# Interface mutations in a minibinder against a DUF2564 protein

The target is a DUF2564 domain-containing protein from Bacillaceae. Its binding site is mostly helical and mixes charged and polar side chains with hydrophobic ones. All structures and binding outcomes described here are computational predictions, and none comes from an experiment.

Target sequence: MEQNLDPKVKEVLDHVKRADEAMIEAQANAAPNCFQTAKVWLETAQQSLHSAGEGTTEEEKKQLLHAKEYLRHLHETQAALQETRYD

Starting binder, 94 residues: SKKERKRILLDKLLELINLTIAALEAVGEGKDAIAALKRPKKIIETYGVEASDADVEFIARSTEAFYKIMAKKVPPSSPLAQKAKGVYKEIFLN

Predicted complex (target, then binder):
């Protein structure tokens, strides 16, 4: 039984999932276009997180906090990888 | 308990991370994967069982993904890769 979340919250979760997948693909292939795709999804996920706010239900607040923390890890990984590629 | 299960999981994830890094280093491959694995490793070493659910999900997701990358790059005859495979199965398949 799927939980009933605000569409904006569902969008954030989807964008974070896509960003995660893009980050893993970029790391696996080491191709510039894969890295650029990952940057775009990270930016998209960040913007959707900003647009969704804090949520109104306890579940929505929990999911948005989870997404925010997860996205921070992806962003820091992307920054570290960018340093490696210009080395 | 939930905390004890979390500790066991994080210990196994850390072991798999270290084996994955070692296997990649042994064949001189996967510098990006090795660099990326530093983040989940640091989270485990810093927070342990105090890591949030998002931290644990990120650690597990990253570890699985980079194990699979290692498995494609490292010969299956590698003793490090074989040991990593055992730990991977313990975490993700059983």
């Amino acid at each position: 039984m799927e939980q009933n979340l605000d569409p904006k919250v569902k969008e954030v979760l989807d964008h974070v999932k896509r960003a995660d997948e893009a980050m893993i693909e970029a790391q696996a292939n080491a191709a510039p276009n894969c890295f650029q795709t990952a940057k775009v999804w990270l930016e998209t996920a960040q913007q959707s997180l900003h647009s969704a706010g804090e949520g109104t239900t306890e579940e929505e607040k929990k999911q948005l906090l989870h997404a925010k923390e997860y996205l921070r890890h992806l962003h820091e990984t992307q920054a570290a990888l960018q340093e490696t590629r210009y080395d | 308990s939930k905390k004890e299960r979390k500790r066991i999981l994080l210990d196994k994830l850390l072991e798999l991370i270290n084996l994955t890094i070692a296997a990649l280093e042994a064949v001189g491959e996967g510098k990006d994967a090795i660099a990326a694995l530093k983040r989940p490793k640091k989270i485990i070493e810093t927070y342990g069982v105090e890591a949030s659910d998002a931290d644990v999900e990120f650690i597990a997701r990253s570890t699985e993904a980079f194990y699979k990358i290692m498995a494609k790059k490292v010969p299956p005859s590698s003793p490090l890769a074989q040991k990593a495979k055992g730990v991977y199965k313990e975490i993700f398949l059983n």

Binder helix 3 runs past target D20, I24, Q27, A28, H66, Y70, H73 and L74, while binder helix 2 meets target H73, E76, L81 and R85. Each variant is made from the best design so far and compared with it. All mutations are in the binder.

## Helix 3 and the adjacent face of helix 2

R61W replaces a helix 3 arginine that lies against target D20 and forms a salt bridge with it. The mutation likely disfavors complex formation strongly and is not kept. No reliable bound arrangement emerges, so the cause can only be inferred: tryptophan removes the charge pairing and puts a rigid ring beside a carboxylate.

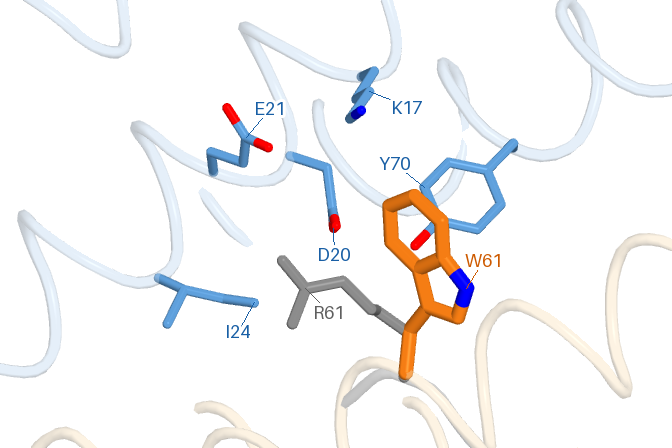
R61W is overlaid on the earlier pose near target D20, E21 and I24, with the old side chain gray, the new one orange and target residues blue. The close-ups each come from a single predicted structure, whose polar contacts are dashed; the description keeps to bonds found in a majority of the models.

A54Y enlarges a helix 3 alanine that rests on target H66. Computed against the best design so far, the outcome is strongly negative for binding, and alanine stays. The binder cannot be placed with confidence, possibly because a phenol ring does not fit where a methyl group sits.

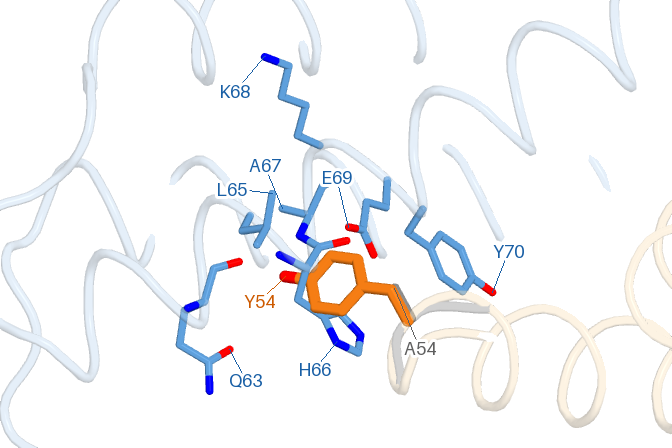
A54Y is overlaid on the earlier pose beside target H66, E69 and Y70.

A54D puts a short acidic side chain at the same contact with target H66. Predicted recognition of the target is much poorer, and the variant is dropped. Its binding geometry is uncertain, but aspartate may be costly to bury and may be repelled by nearby target E69.

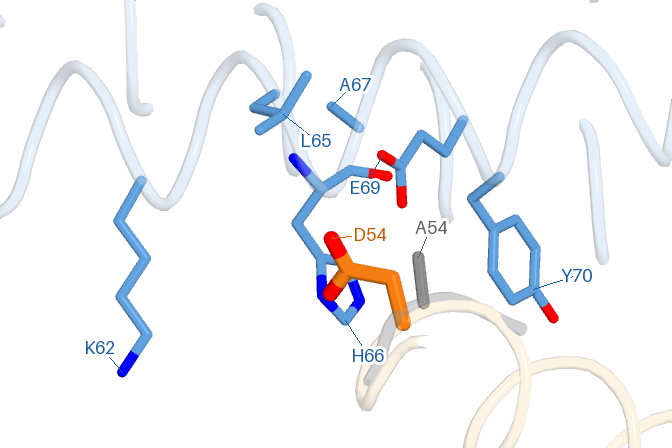
A54D is superimposed on the earlier pose near target L65, H66 and E69.

F58L alters the helix 3 phenylalanine nestled among target Y70, H73 and L74. Computationally, this binder compares very unfavorably with the best design so far, so phenylalanine remains. No dependable complex is obtained. Leucine is also hydrophobic, which suggests that this patch needs the size or flat face of the ring.

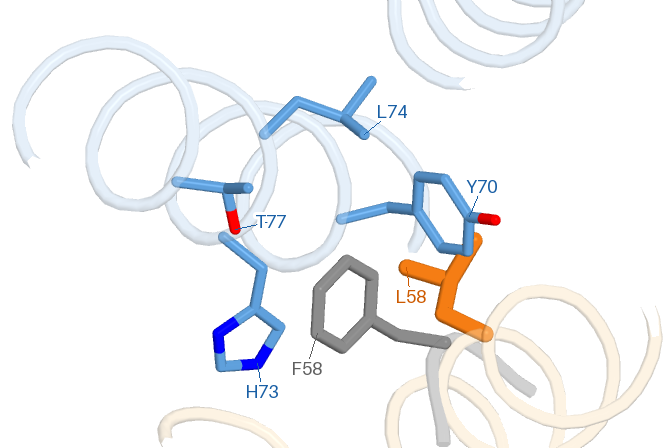
F58L is laid onto the earlier pose among target Y70, H73, L74 and T77.

A36L+A54G changes a helix 2 alanine that grazes target Q27, T77 and L81, along with the alanine on target H66. If both are engineered in, the target is expected to find the binder a much looser partner, and neither is retained. The binding mode is unresolved. Leucine could crowd the interface, or glycine could lose a contact and loosen helix 3.

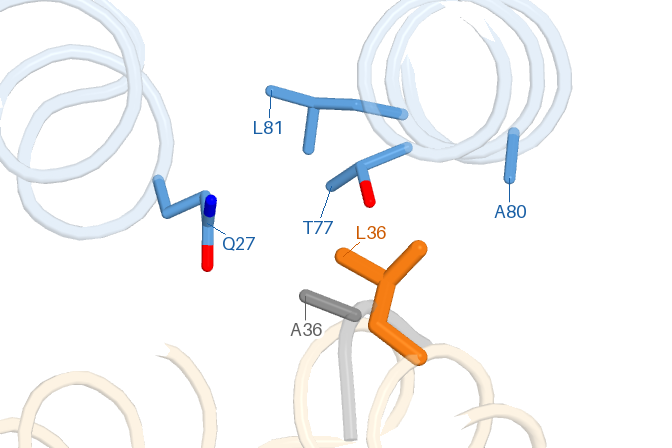
A36L is shown with target Q27, T77, A80 and L81.

A54R+R61W replaces both the alanine against target H66 and the arginine paired with target D20. Swapped into the best design so far, the pair severely impairs predicted binding and is discarded. No trustworthy placement results. Since R61W alone is already very damaging, the result says little about arginine at binder position 54, except that it offers no rescue.

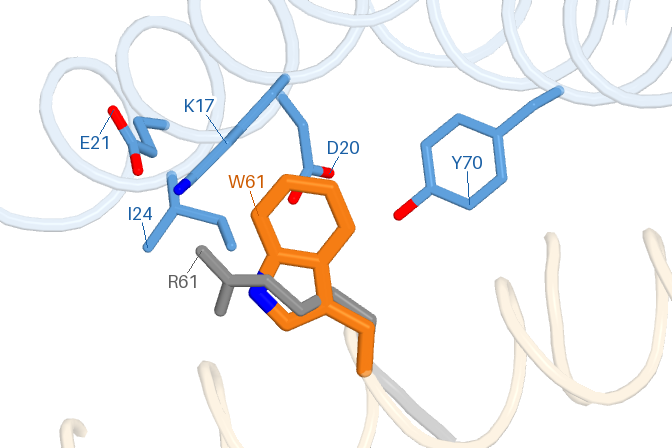
R61W from the double variant is overlaid on the earlier pose near target K17, D20 and I24.

D32T+R61K alters two charged residues: binder D32 on helix 2 touches target L81 and pairs with target R85, while binder R61 pairs with target D20. The combination likely disfavors complex formation, and the starting design stands. The new contacts cannot be assigned reliably. Threonine cannot form a salt bridge, and lysine keeps the charge but has less reach than arginine, so either could contribute.

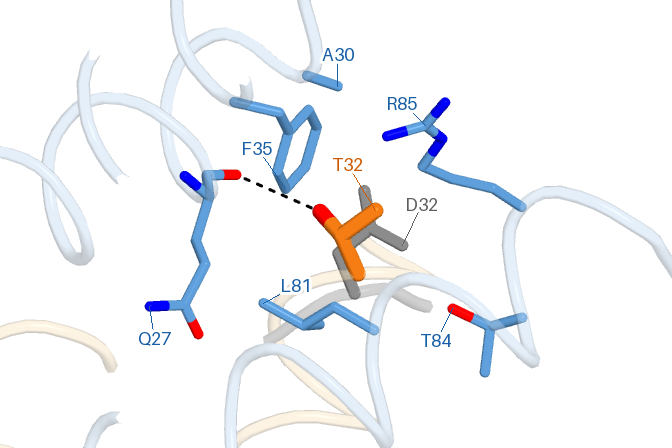
D32T is shown near target Q27, L81, T84 and R85.

S62H changes a helix 3 serine that has no persistent contact with the target. Computed against the best design so far, the outcome is strongly positive for binding, and S62H is carried forward. The histidine hydrogen-bonds to target D20, apparently spanning a gap that serine is too short to cross. The gain comes even though binder R39 loses its salt bridge to target E76.

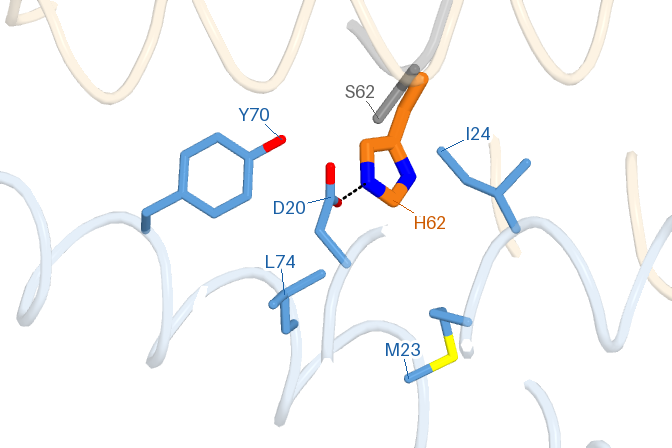
S62H is shown with target D20, M23, I24 and Y70.

## Around target H66 and along the I24–A28 stretch

D53T removes the charge from a helix 3 aspartate that only brushes target H66. Predicted recognition of the target is intact but no better, so the mutation is not adopted. Threonine makes the same glancing contact, consistent with a peripheral position that contributes little.

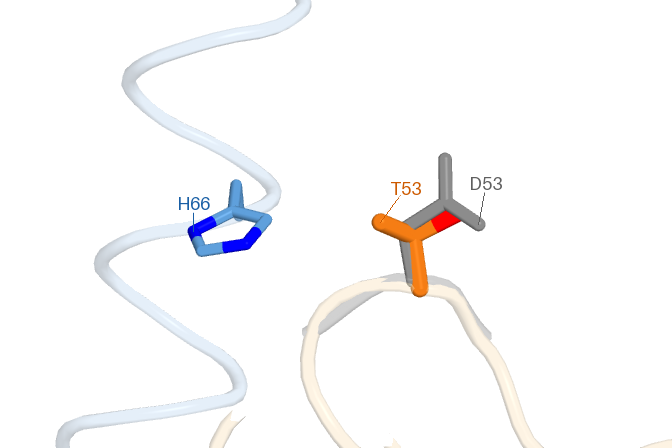
D53T is shown beside target H66.

I43E+I69L changes two isoleucines, the first on helix 2 against target H73 and the second on helix 3 against target Q27 and A28. Computationally, the variant binds comparably to the best design so far and is not taken up. Binder E43 still meets target H73 but lies near the like charge of target E76, and binder L69 touches only target A28.

Elsewhere, binder R39 regains its salt bridge to target E76, and binder E57 and H62 settle against target H66 and I24, respectively. Binder K31 and D32 lose contact with target T84, and D32 also leaves target L81. These gains and losses may cancel.

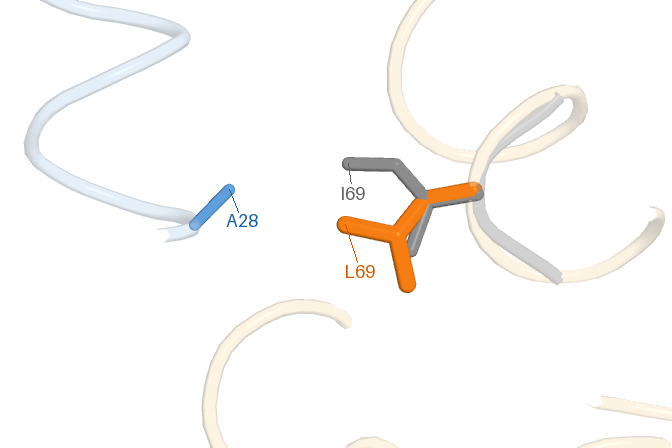
I69L is shown beside target A28, with the old binder laid onto the new pose.

E57R reverses the charge of a helix 3 glutamate that hydrogen-bonds to target H66 and lies along target Y70. With this mutation, the target is expected to find the binder a looser partner, so glutamate stays. Arginine loses the hydrogen bond and only skims target Y70, which plausibly accounts for the decline.

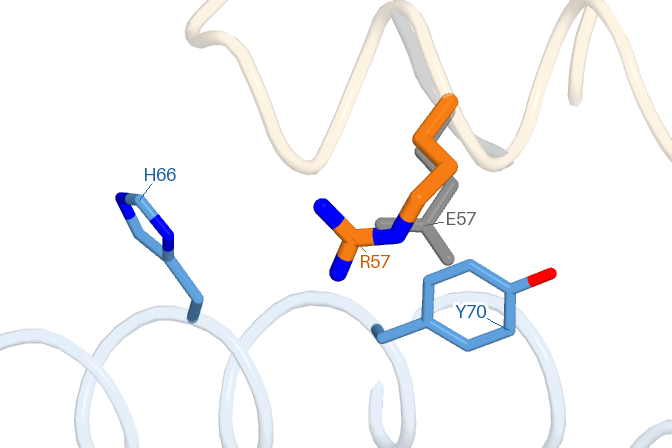
E57R is shown with target H66 and Y70.

D53H+A65R replaces the aspartate at the edge of target H66 and a helix 3 alanine seated on target I24. Swapped into the best design so far, the pair greatly impairs predicted binding and is set aside. Binder H53 now rests on target H66, binder R65 and H62 both touch target I24, and binder K31 loses target T84. These contacts do not explain so large a drop, although placing a charge against the hydrophobic target I24 may be costly.

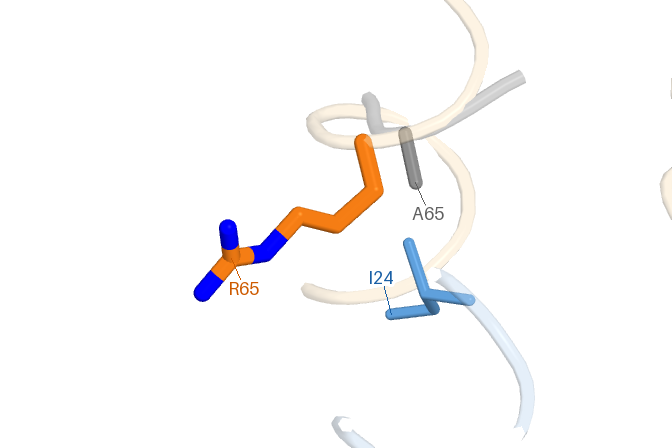
A65R is shown against target I24.

## The target helix from H66 to T77 and its neighbors

R39Y+A54N changes the helix 2 arginine that hydrogen-bonds to target H73 and lies against target H73 and E76, near the like charge of target R72. It also replaces the alanine on target H66. The pair likely disfavors complex formation strongly and is not kept.

Binder Y39 preserves the contacts with target H73 and E76. Binder N54 hydrogen-bonds to the backbone and side chain of target H66 and also touches target E69 and Y70. However, binder I43 loses target H73, and binder S52 loses its hydrogen bond to target E69. The new side chains may gain local contacts at the expense of the wider fit, though neither can be singled out.

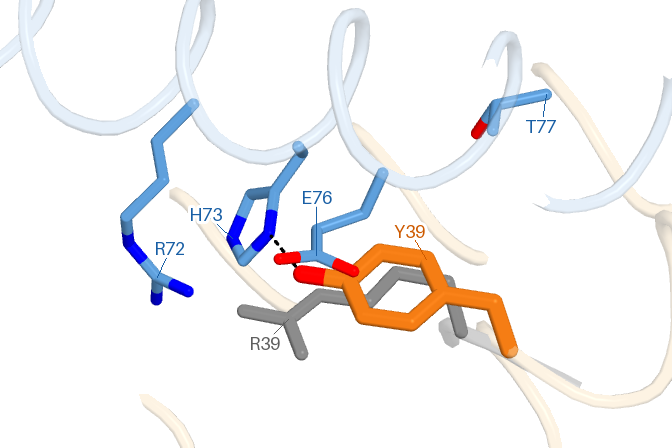
R39Y is shown with target R72, H73, E76 and T77.

A54Y, now in the presence of binder H62, again replaces the methyl group that meets target H66. Computed against the best design so far, the outcome is strongly negative for binding, and alanine is retained. Tyrosine lies against target K62 and H66, so lost contacts do not explain the result. Its cost in both backgrounds suggests that bulk here hinders the close approach of the helices.

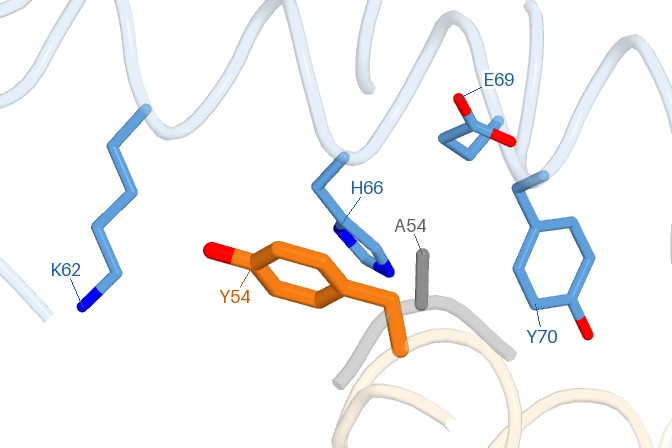
A54Y is shown among target K62, H66, E69 and Y70.

S52R lengthens a loop serine that hydrogen-bonds to target E69. Modelled recognition of the target is essentially unchanged, and serine stays. Arginine makes only light contact with target L65 and forms no salt bridge to target E69, while binder H62 gains contact with target I24. The serine's hydrogen bond appears dispensable, or its loss is compensated.

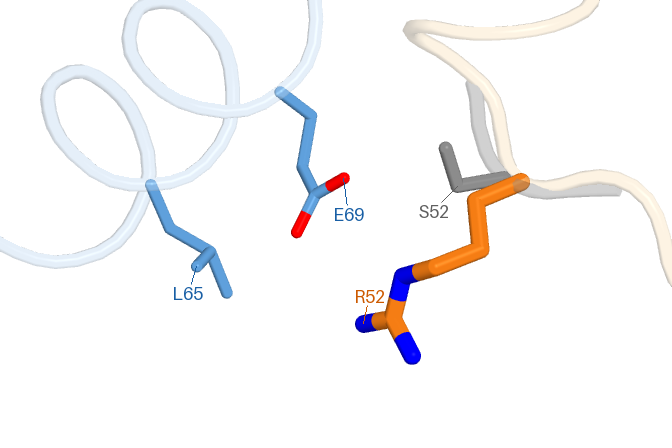
S52R is shown near target L65 and E69.

R39V+F66G shortens the arginine that contacts target H73 and E76 near target R72, and removes a helix 3 ring that rests on target Q27. Computationally, this binder compares favorably with the best design so far, and both mutations are carried forward.

Binder V39 sits against target E76 and T77, while binder G66 has no lasting contact. Binder D32, A54 and H62 gain contacts with target Q27, E69 and I24, respectively. Relief of repulsion from target R72 and closer seating with less bulk are both plausible, but the benefit cannot be assigned to either mutation alone.

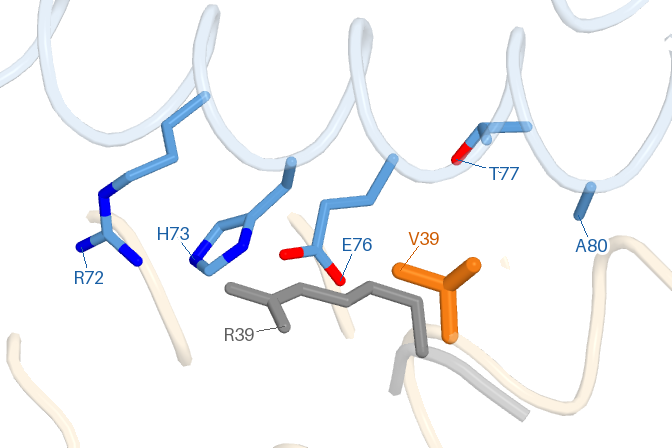
R39V is shown with target R72, H73, E76 and T77.

F58V+H62R replaces the ring set among target Y70, H73 and L74, together with the histidine that now hydrogen-bonds to target D20 and Q27 and touches target I24. If both are introduced, the target is predicted to find the binder a far looser partner, and neither is kept.

Binder V58 no longer reaches target L74. Binder R62 forms a salt bridge with target D20 and keeps the hydrogen bond to target Q27, but both it and binder R61 lose contact with target I24. The new charge pair seemingly cannot offset the lost packing, a reading consistent with F58L.

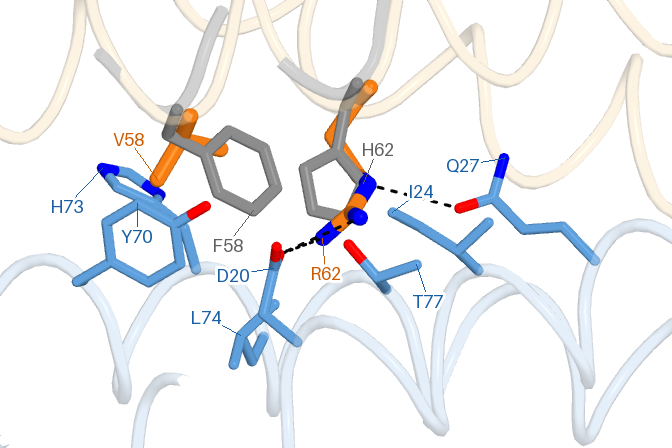
H62R and F58V are shown with target D20, I24, Q27, Y70, H73 and L74.

## The interface as a whole

The best design overall carries R39V+S62H+F66G. It is predicted to bind far better than the starting design, and its interface is modelled with confidence.

Final sequence: SKKERKRILLDKLLELINLTIAALEAVGEGKDAIAALKVPKKIIETYGVEASDADVEFIARHTEAGYKIMAKKVPPSSPLAQKAKGVYKEIFLN

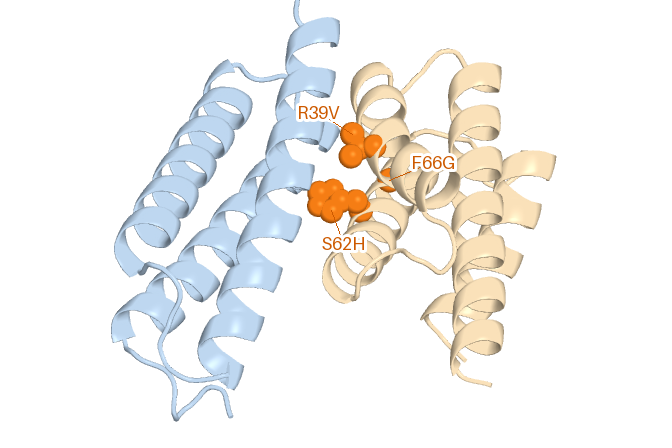
The final complex is shown with the target pale blue, the binder pale orange and the side chains that differ from the start as orange spheres.

The predictions favor a binder anchored by helix 3. Single mutations support a small alanine at position 54 against target H66, glutamate at 57 for target H66 and Y70, and phenylalanine at 58 across target Y70, H73 and L74. They also support arginine at 61 and histidine at 62, both engaging target D20.

Evidence from paired mutations is less specific. It favors valine at binder position 39 together with glycine at 66, and is compatible with keeping aspartate at 32 opposite target R85 and alanines at 36 and 65. Binder positions 52 and 53 tolerate S52R and D53T, and positions 43 and 69 tolerate I43E+I69L.

The changes to avoid in the binder are a bulky or acidic residue at 54, charge reversal at 57, a smaller aliphatic side chain at 58 and tryptophan in place of the salt-bridging arginine at 61. Added polar contacts appear to help predicted binding only when the surrounding packing is preserved.